# Antibody variants against a carrier domain-containing protein

The target was a small carrier domain-containing protein. Its binding site spanned helical surface and an adjoining loop, where acidic side chains lay among hydrophobic ones.

Target sequence: MTAGTEARSALRGRVAELVSGATDGELTGTELLADGGSLTALGVTSLAFLRLIDTVEEEFGIILDLDGPFRFLDDLDGLVDHIAELTGDGEDHG

Starting antibody Fv: VH: QVQLVQSGAEVKKPGASVKVSCKASGYNVTDFAIHWVRQAPGQGLEWMGRIGRHDSSRKYAPRLQDRVTMTRDTSTSTVYMELSSLRSEDTAVYYCARIGVEEGVGLAYWGQGTTVTVSS VL: DVVMTQSPLSLPVTLGQPASISCKSSQSLVDSYGYSYLNWFQQRPGQSPRRLIYEASNRDSGVPDRFSGSGSGTDFTLKISRVEAEDVGVYYCMQNFESPQTFGQGTRLEIK

Predicted starting complex, target first:
């Protein structure tokens, strides 16, 4: 297992925890990691989604614009990929 | 119910500044970006910029960025757009607009507009 | 900047007849998930713009079903199946794929 693969798995787990926290625990990290699909389909509300965006920005020191392409943020793995790209490169599937 | 209510019409001299307000209701003003769009008489729409959920997420149109400042006062749920060094070509109706989320992040909600006239 | 080009710029239409407005972007507006970041707005005389269509083809709430949007990538169309008197105004496309967000020049729809 490469360092980039382990870093991505850790990141995915952390992001799933942040999603769970944004829903006040109504979705568990385990459910999110198992399904990996659309956050809105799993029941993440607009308010929870906004809390998630705030939390991700704070945790990773990044800015997530919602004034352009945003549909990747509704997908757990898409969100993880975007965070990885903004915080570093060559660590993920590259 | 989302509403954006803007300040009243302004008449300014060239070289002055104008500060237009946009009071938001029906949501928390820190939750969504507010964009500013202007329209000169008889002309189309021009995007001026936006203020996001953080002060560091401001973006301005390149041709205006030397003269425009956008700020937010959370205690009054109000966003401001200030344009300095006014010229006659800045005469326009100025709109604030909020993005949607489930309805796409285009400009879903619009203020009523504020007419700014710059004349000698 | 992404240039948005509308045609026609003036569109006289007989009541009850269809209308079609074209919008072309200087670059693709499609993300990797297949969504096109193209919006259509209506501005009636003396009013603020009103969004009609988002993501190329989705009608906003309260927009009559005689309005439809289509297209992907760089070529987009707004259609009105049967023009009514209240449809008079200027129609704008806008891209929100890249900053700065940019509008087409507008299409003035008039009843002839």

Antibody residues are marked HC (heavy chain) or LC (light chain) and numbered sequentially along each chain; unmarked residues belong to the target. All structures and effects described here were computed, and none was confirmed by experiment.

In the starting model, HC Arg50 formed salt bridges with loop residues Asp65 and Asp67, while HC Arg53 paired with helical Asp54 and Glu57. The third hypervariable loop of the heavy chain (CDR-H3) reached Ser46, Leu66 and Phe70, and light-chain aromatic residues covered much of the stretch from Gly68 to Asp75. Each mutant was made from, and compared with, the current lead, initially this design.

1. Mutating HC alanine 33 to serine and HC glutamate 102 to phenylalanine gave higher predicted affinity. In CDR-H1, the serine hydrogen-bonded to Asp67, where alanine had made no steady contact. In CDR-H3, the phenylalanine exchanged a hydrogen bond to Ser46 for packing against Thr40, Thr45, Ser46, Phe49 and Phe70. A hydroxyl beside a carboxylate and a ring beside other rings both seemed suitable, although their contributions were not separated. This mutant became the current lead.

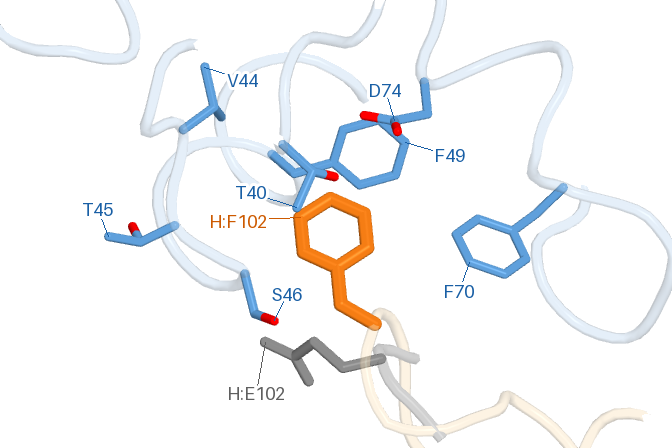
HC glutamate 102 to phenylalanine is shown near Thr40, Ser46, Phe49 and Phe70, with the old side chain gray, the new one orange and target residues blue. Here and below, any dashes link polar atoms that lie close in one sampled model; some don't hold up in repeat predictions, and the text doesn't count them.

2. With LC tyrosine 37 mutated to leucine, predicted binding was weaker. This CDR-L1 tyrosine had rested against Gly68 and Pro69 and hydrogen-bonded to the backbone of Phe70 and Arg71. Leucine, which is shorter and has no hydroxyl, retained only the Pro69 contact, suggesting a poorer fit to the loop in this background.

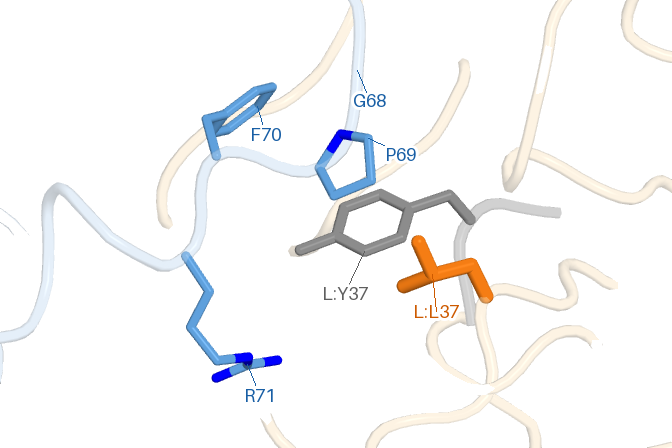
LC tyrosine 37 to leucine is shown beside Gly68, Pro69, Phe70 and Arg71.

3. The mutant combining HC serine 57 to aspartate with HC valine 101 to isoleucine ranked higher. In CDR-H2, the aspartate settled against Ile63, which serine had only grazed. The isoleucine kept valine's contact with Phe49 and also reached Leu50 and Leu66. Fuller coverage of this hydrophobic patch was a plausible cause, but neither mutation was tested alone. Both were carried forward.

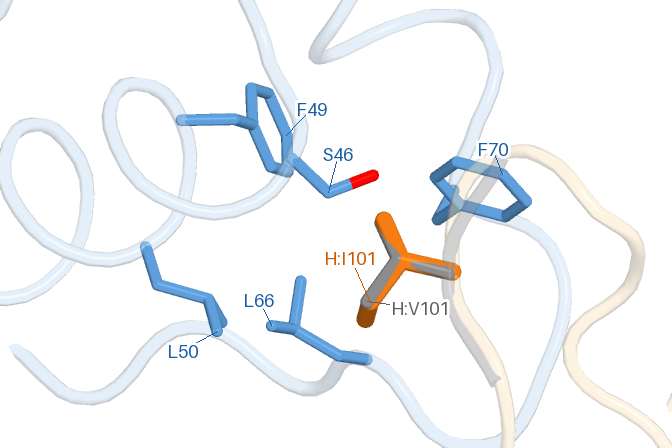
HC valine 101 to isoleucine is drawn with Phe49, Leu50 and Leu66.

4. Together, HC isoleucine 101 to leucine and LC glutamate 55 to tryptophan were predicted to be deleterious. Leucine kept Phe49 and Leu50 as neighbours but traded Leu66 for Ser46 and Phe70. In CDR-L2, tryptophan lay against Arg71 in place of the former salt bridge. Losing that charge pair may have mattered, as may the altered hydrophobic packing.

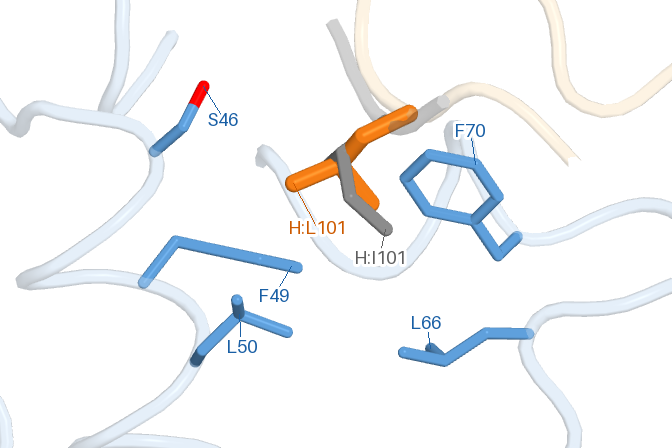
HC isoleucine 101 to leucine appears among Ser46, Phe49, Leu50, Leu66 and Phe70.

5. Mutation of HC serine 33 to threonine and LC glutamine 101 to tyrosine left predicted affinity much lower. Threonine lost the hydrogen bond to Asp67 and scarcely met that residue, whereas the CDR-L3 tyrosine preserved glutamine's bond to its backbone. Both mutations added bulk around the same aspartate, so crowding by either was a possible explanation.

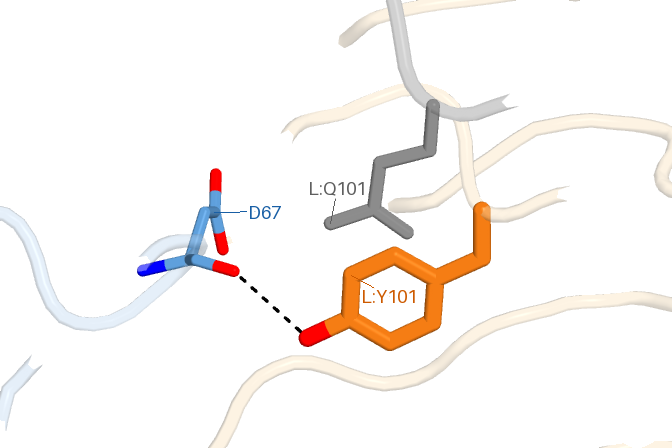
LC glutamine 101 to tyrosine is shown next to Asp67.

6. Pairing HC arginine 50 to asparagine with LC tyrosine 37 to glutamate was expected to hurt considerably. The CDR-H2 arginine's salt bridges to Asp65 and Asp67 gave way to a hydrogen bond with Asp67. The glutamate touched only Pro69, without tyrosine's backbone bonds. Removing a positive charge and adding a negative one probably suited the acidic loop poorly, particularly as HC Asp57 now lay close to Asp67.

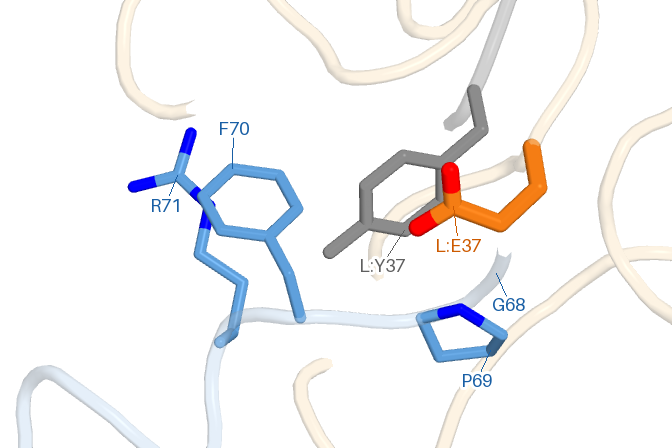
LC tyrosine 37 to glutamate is drawn alongside target residues Gly68 to Arg71.

7. The mutant carrying HC arginine 53 to threonine and HC histidine 54 to phenylalanine ranked far lower. In the current lead, this CDR-H2 arginine paired with Asp54 and Glu57, bonded to the Leu64 backbone and touched Leu66, while the histidine hydrogen-bonded to Glu57. The mutant could not be placed reliably on the target, so its contacts were unknown. Depriving the acidic helix of its partners was a likely cause.

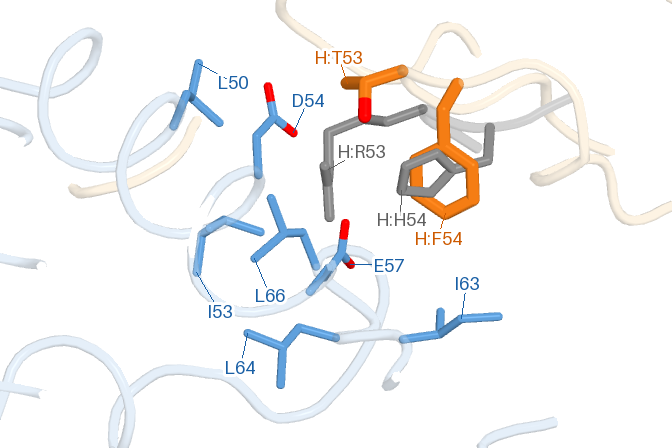
HC arginine 53 to threonine and HC histidine 54 to phenylalanine are shown with Ile53, Asp54, Glu57 and Leu64.

8. When HC arginine 53 to tyrosine was combined with LC tyrosine 37 to serine, predicted binding was much weaker. No dependable model of the complex emerged. Tyrosine could not supply the charge that had matched Asp54 and Glu57, and serine lacked the ring that had covered Gly68 and Pro69. The result was consistent with a need for the arginine, without isolating it.

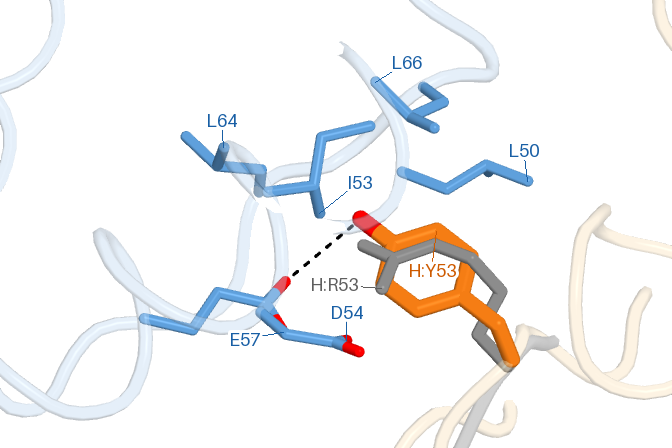
HC arginine 53 to tyrosine appears near Asp54, Glu57, Leu64 and Leu66.

9. On its own, HC valine 105 to phenylalanine was predicted to be strongly deleterious. The CDR-H3 valine had fitted against Asp67 and Phe70, whereas the ring met only Phe70. Elsewhere, HC Ile101 lost Leu66, HC Phe102 lost Phe70 and LC Tyr33 lost its hydrogen bond to Asp75. Despite some new light-chain packing, the larger side chain appeared to disturb a snug fit.

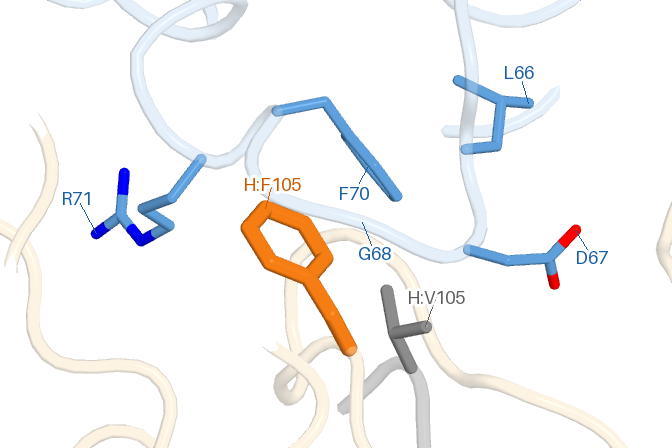
HC valine 105 to phenylalanine is shown with Leu66, Asp67, Gly68 and Phe70.

10. Introducing HC histidine 54 to glutamate along with HC valine 105 to phenylalanine gave far lower predicted affinity. The complex was too uncertain for contacts to be assigned. Glutamate might have repelled Glu57, histidine's former hydrogen-bond partner, but the phenylalanine had already been costly alone, so the glutamate's share remained unclear.

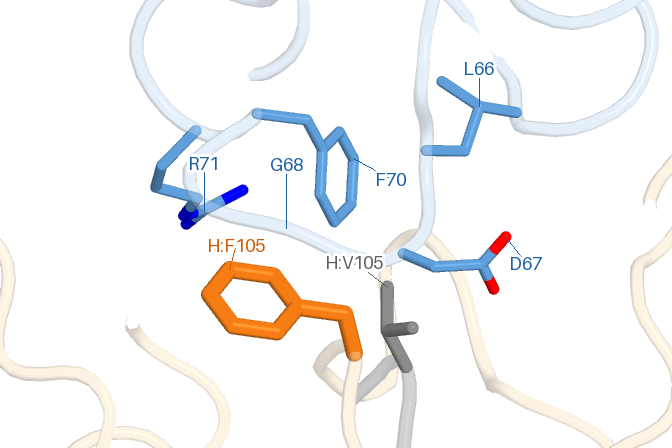
HC valine 105 to phenylalanine is drawn beside Asp67, Gly68, Phe70 and Arg71.

11. The mutation of HC serine 33 to lysine was expected to hurt severely. Serine had hydrogen-bonded to Asp67, and although lysine offered a complementary charge, the prediction gave no trustworthy arrangement of the complex. Its long side chain presumably did not fit the space that serine had occupied.

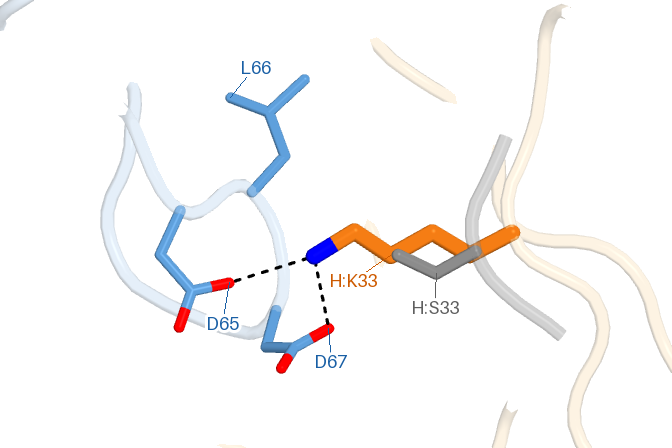
HC serine 33 to lysine is shown near Asp65, Leu66 and Asp67.

12. The combination of HC isoleucine 101 to asparagine and LC tyrosine 37 to alanine was predicted to be roughly neutral. Asparagine gave up Phe49, Leu50 and Leu66 and merely brushed Ser46, while alanine kept none of tyrosine's loop contacts. HC Phe102 left Thr40 and gained Leu50 and Ile53, and LC Asp31 met Pro69. These shifts may have compensated, but the contacts did not fully explain the tolerance. The current lead was retained.

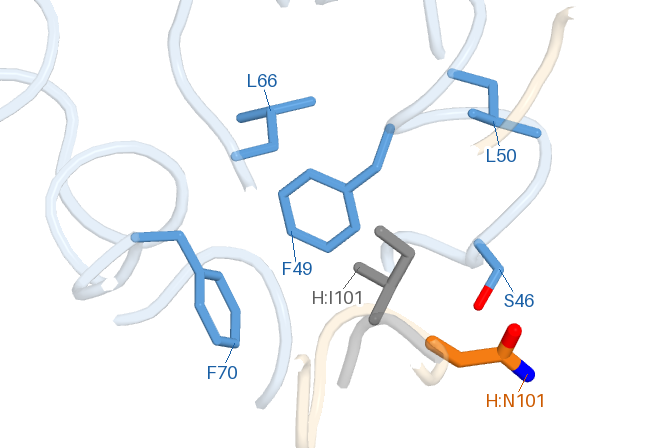
HC isoleucine 101 to asparagine appears with Ser46, Phe49, Leu50 and Leu66.

13. With HC isoleucine 101 mutated to phenylalanine, predicted binding was stronger. The ring held Phe49 and Leu50, released Leu66 and added Ser46 and Ile53, while neighbouring HC Phe102 lost its Ser46 contact. A broad aromatic face probably covered this largely hydrophobic side of the helix better than isoleucine had. The gain was attributable to this single mutation, which entered the current lead.

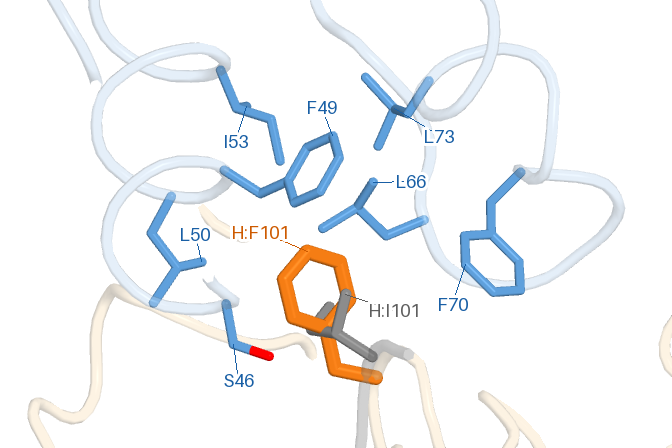
HC isoleucine 101 to phenylalanine is drawn among Ser46, Phe49, Leu50 and Ile53.

14. The HC serine 33 to arginine mutant ranked much lower. In place of serine's hydrogen bond, arginine formed a salt bridge with Asp67 and also bonded to the Leu64 backbone. However, HC His35 lost its hold on Asp67, and HC His54 no longer packed against Glu57. The bulky residue seemed to gain its charge pair at the expense of the surrounding interface.

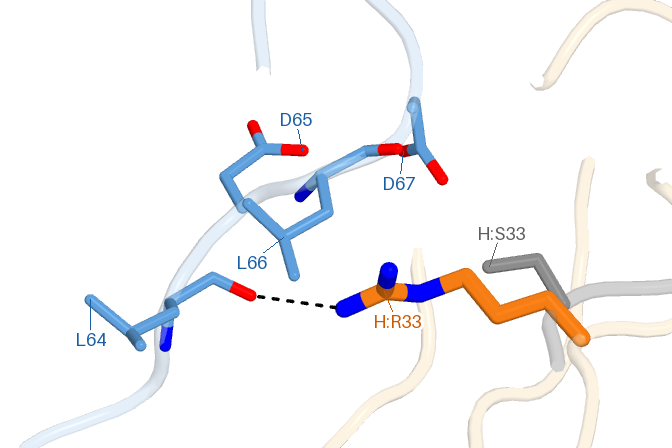
HC serine 33 to arginine is shown alongside target residues Leu64 to Asp67.

15. Mutating LC tyrosine 37 to valine resulted in lower predicted affinity. In the current lead the ring lay across Gly68, Pro69 and Phe70, whereas valine reached only Pro69. LC Asp31 gained contact with Pro69, and HC Phe102 lost Thr40. Reduced coverage of the loop may have contributed, although mutant 12 suggested that this cost depended on the rest of the interface.

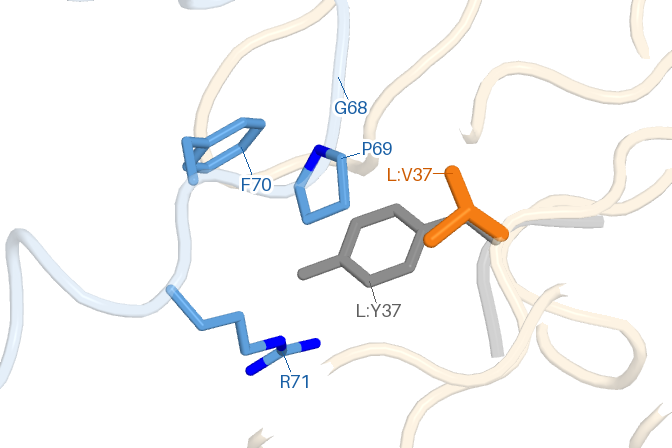
LC tyrosine 37 to valine appears beside Gly68, Pro69, Phe70 and Arg71.

Mutant 13 was the best design overall, ranking far higher than the start with a confidently predicted interface. It differed from the start by HC alanine 33 to serine, HC serine 57 to aspartate, HC valine 101 to phenylalanine and HC glutamate 102 to phenylalanine.

Final sequence: VH: QVQLVQSGAEVKKPGASVKVSCKASGYNVTDFSIHWVRQAPGQGLEWMGRIGRHDSDRKYAPRLQDRVTMTRDTSTSTVYMELSSLRSEDTAVYYCARIGFFEGVGLAYWGQGTTVTVSS VL: DVVMTQSPLSLPVTLGQPASISCKSSQSLVDSYGYSYLNWFQQRPGQSPRRLIYEASNRDSGVPDRFSGSGSGTDFTLKISRVEAEDVGVYYCMQNFESPQTFGQGTRLEIK

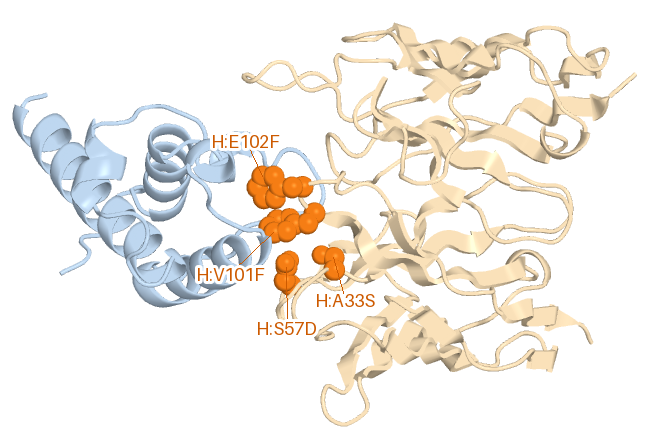
The whole final complex is shown with the target pale blue, the antibody pale orange and the side chains that differ from the start as orange spheres.

Against the target's acidic residues, the predictions favored positive charges and hydrogen-bond donors: HC Arg50 at Asp65 and Asp67, HC Arg53 at Asp54 and Glu57, and HC His54 at Glu57, although these were only replaced in double mutants. Against the hydrophobic surface of Phe49, Leu50, Ile53 and Phe70, they favored phenylalanine at HC 101 and, less certainly, at HC 102. Over Gly68 to Phe70, LC Tyr37 was preferred to leucine or valine, though it was dispensable in one combination.

Close to Asp67, the predictions favored compact side chains, namely serine at HC 33 and valine at HC 105. They argued against stripping the positive charges from CDR-H2 and against adding bulk beside Asp67, even when that bulk carried a complementary charge.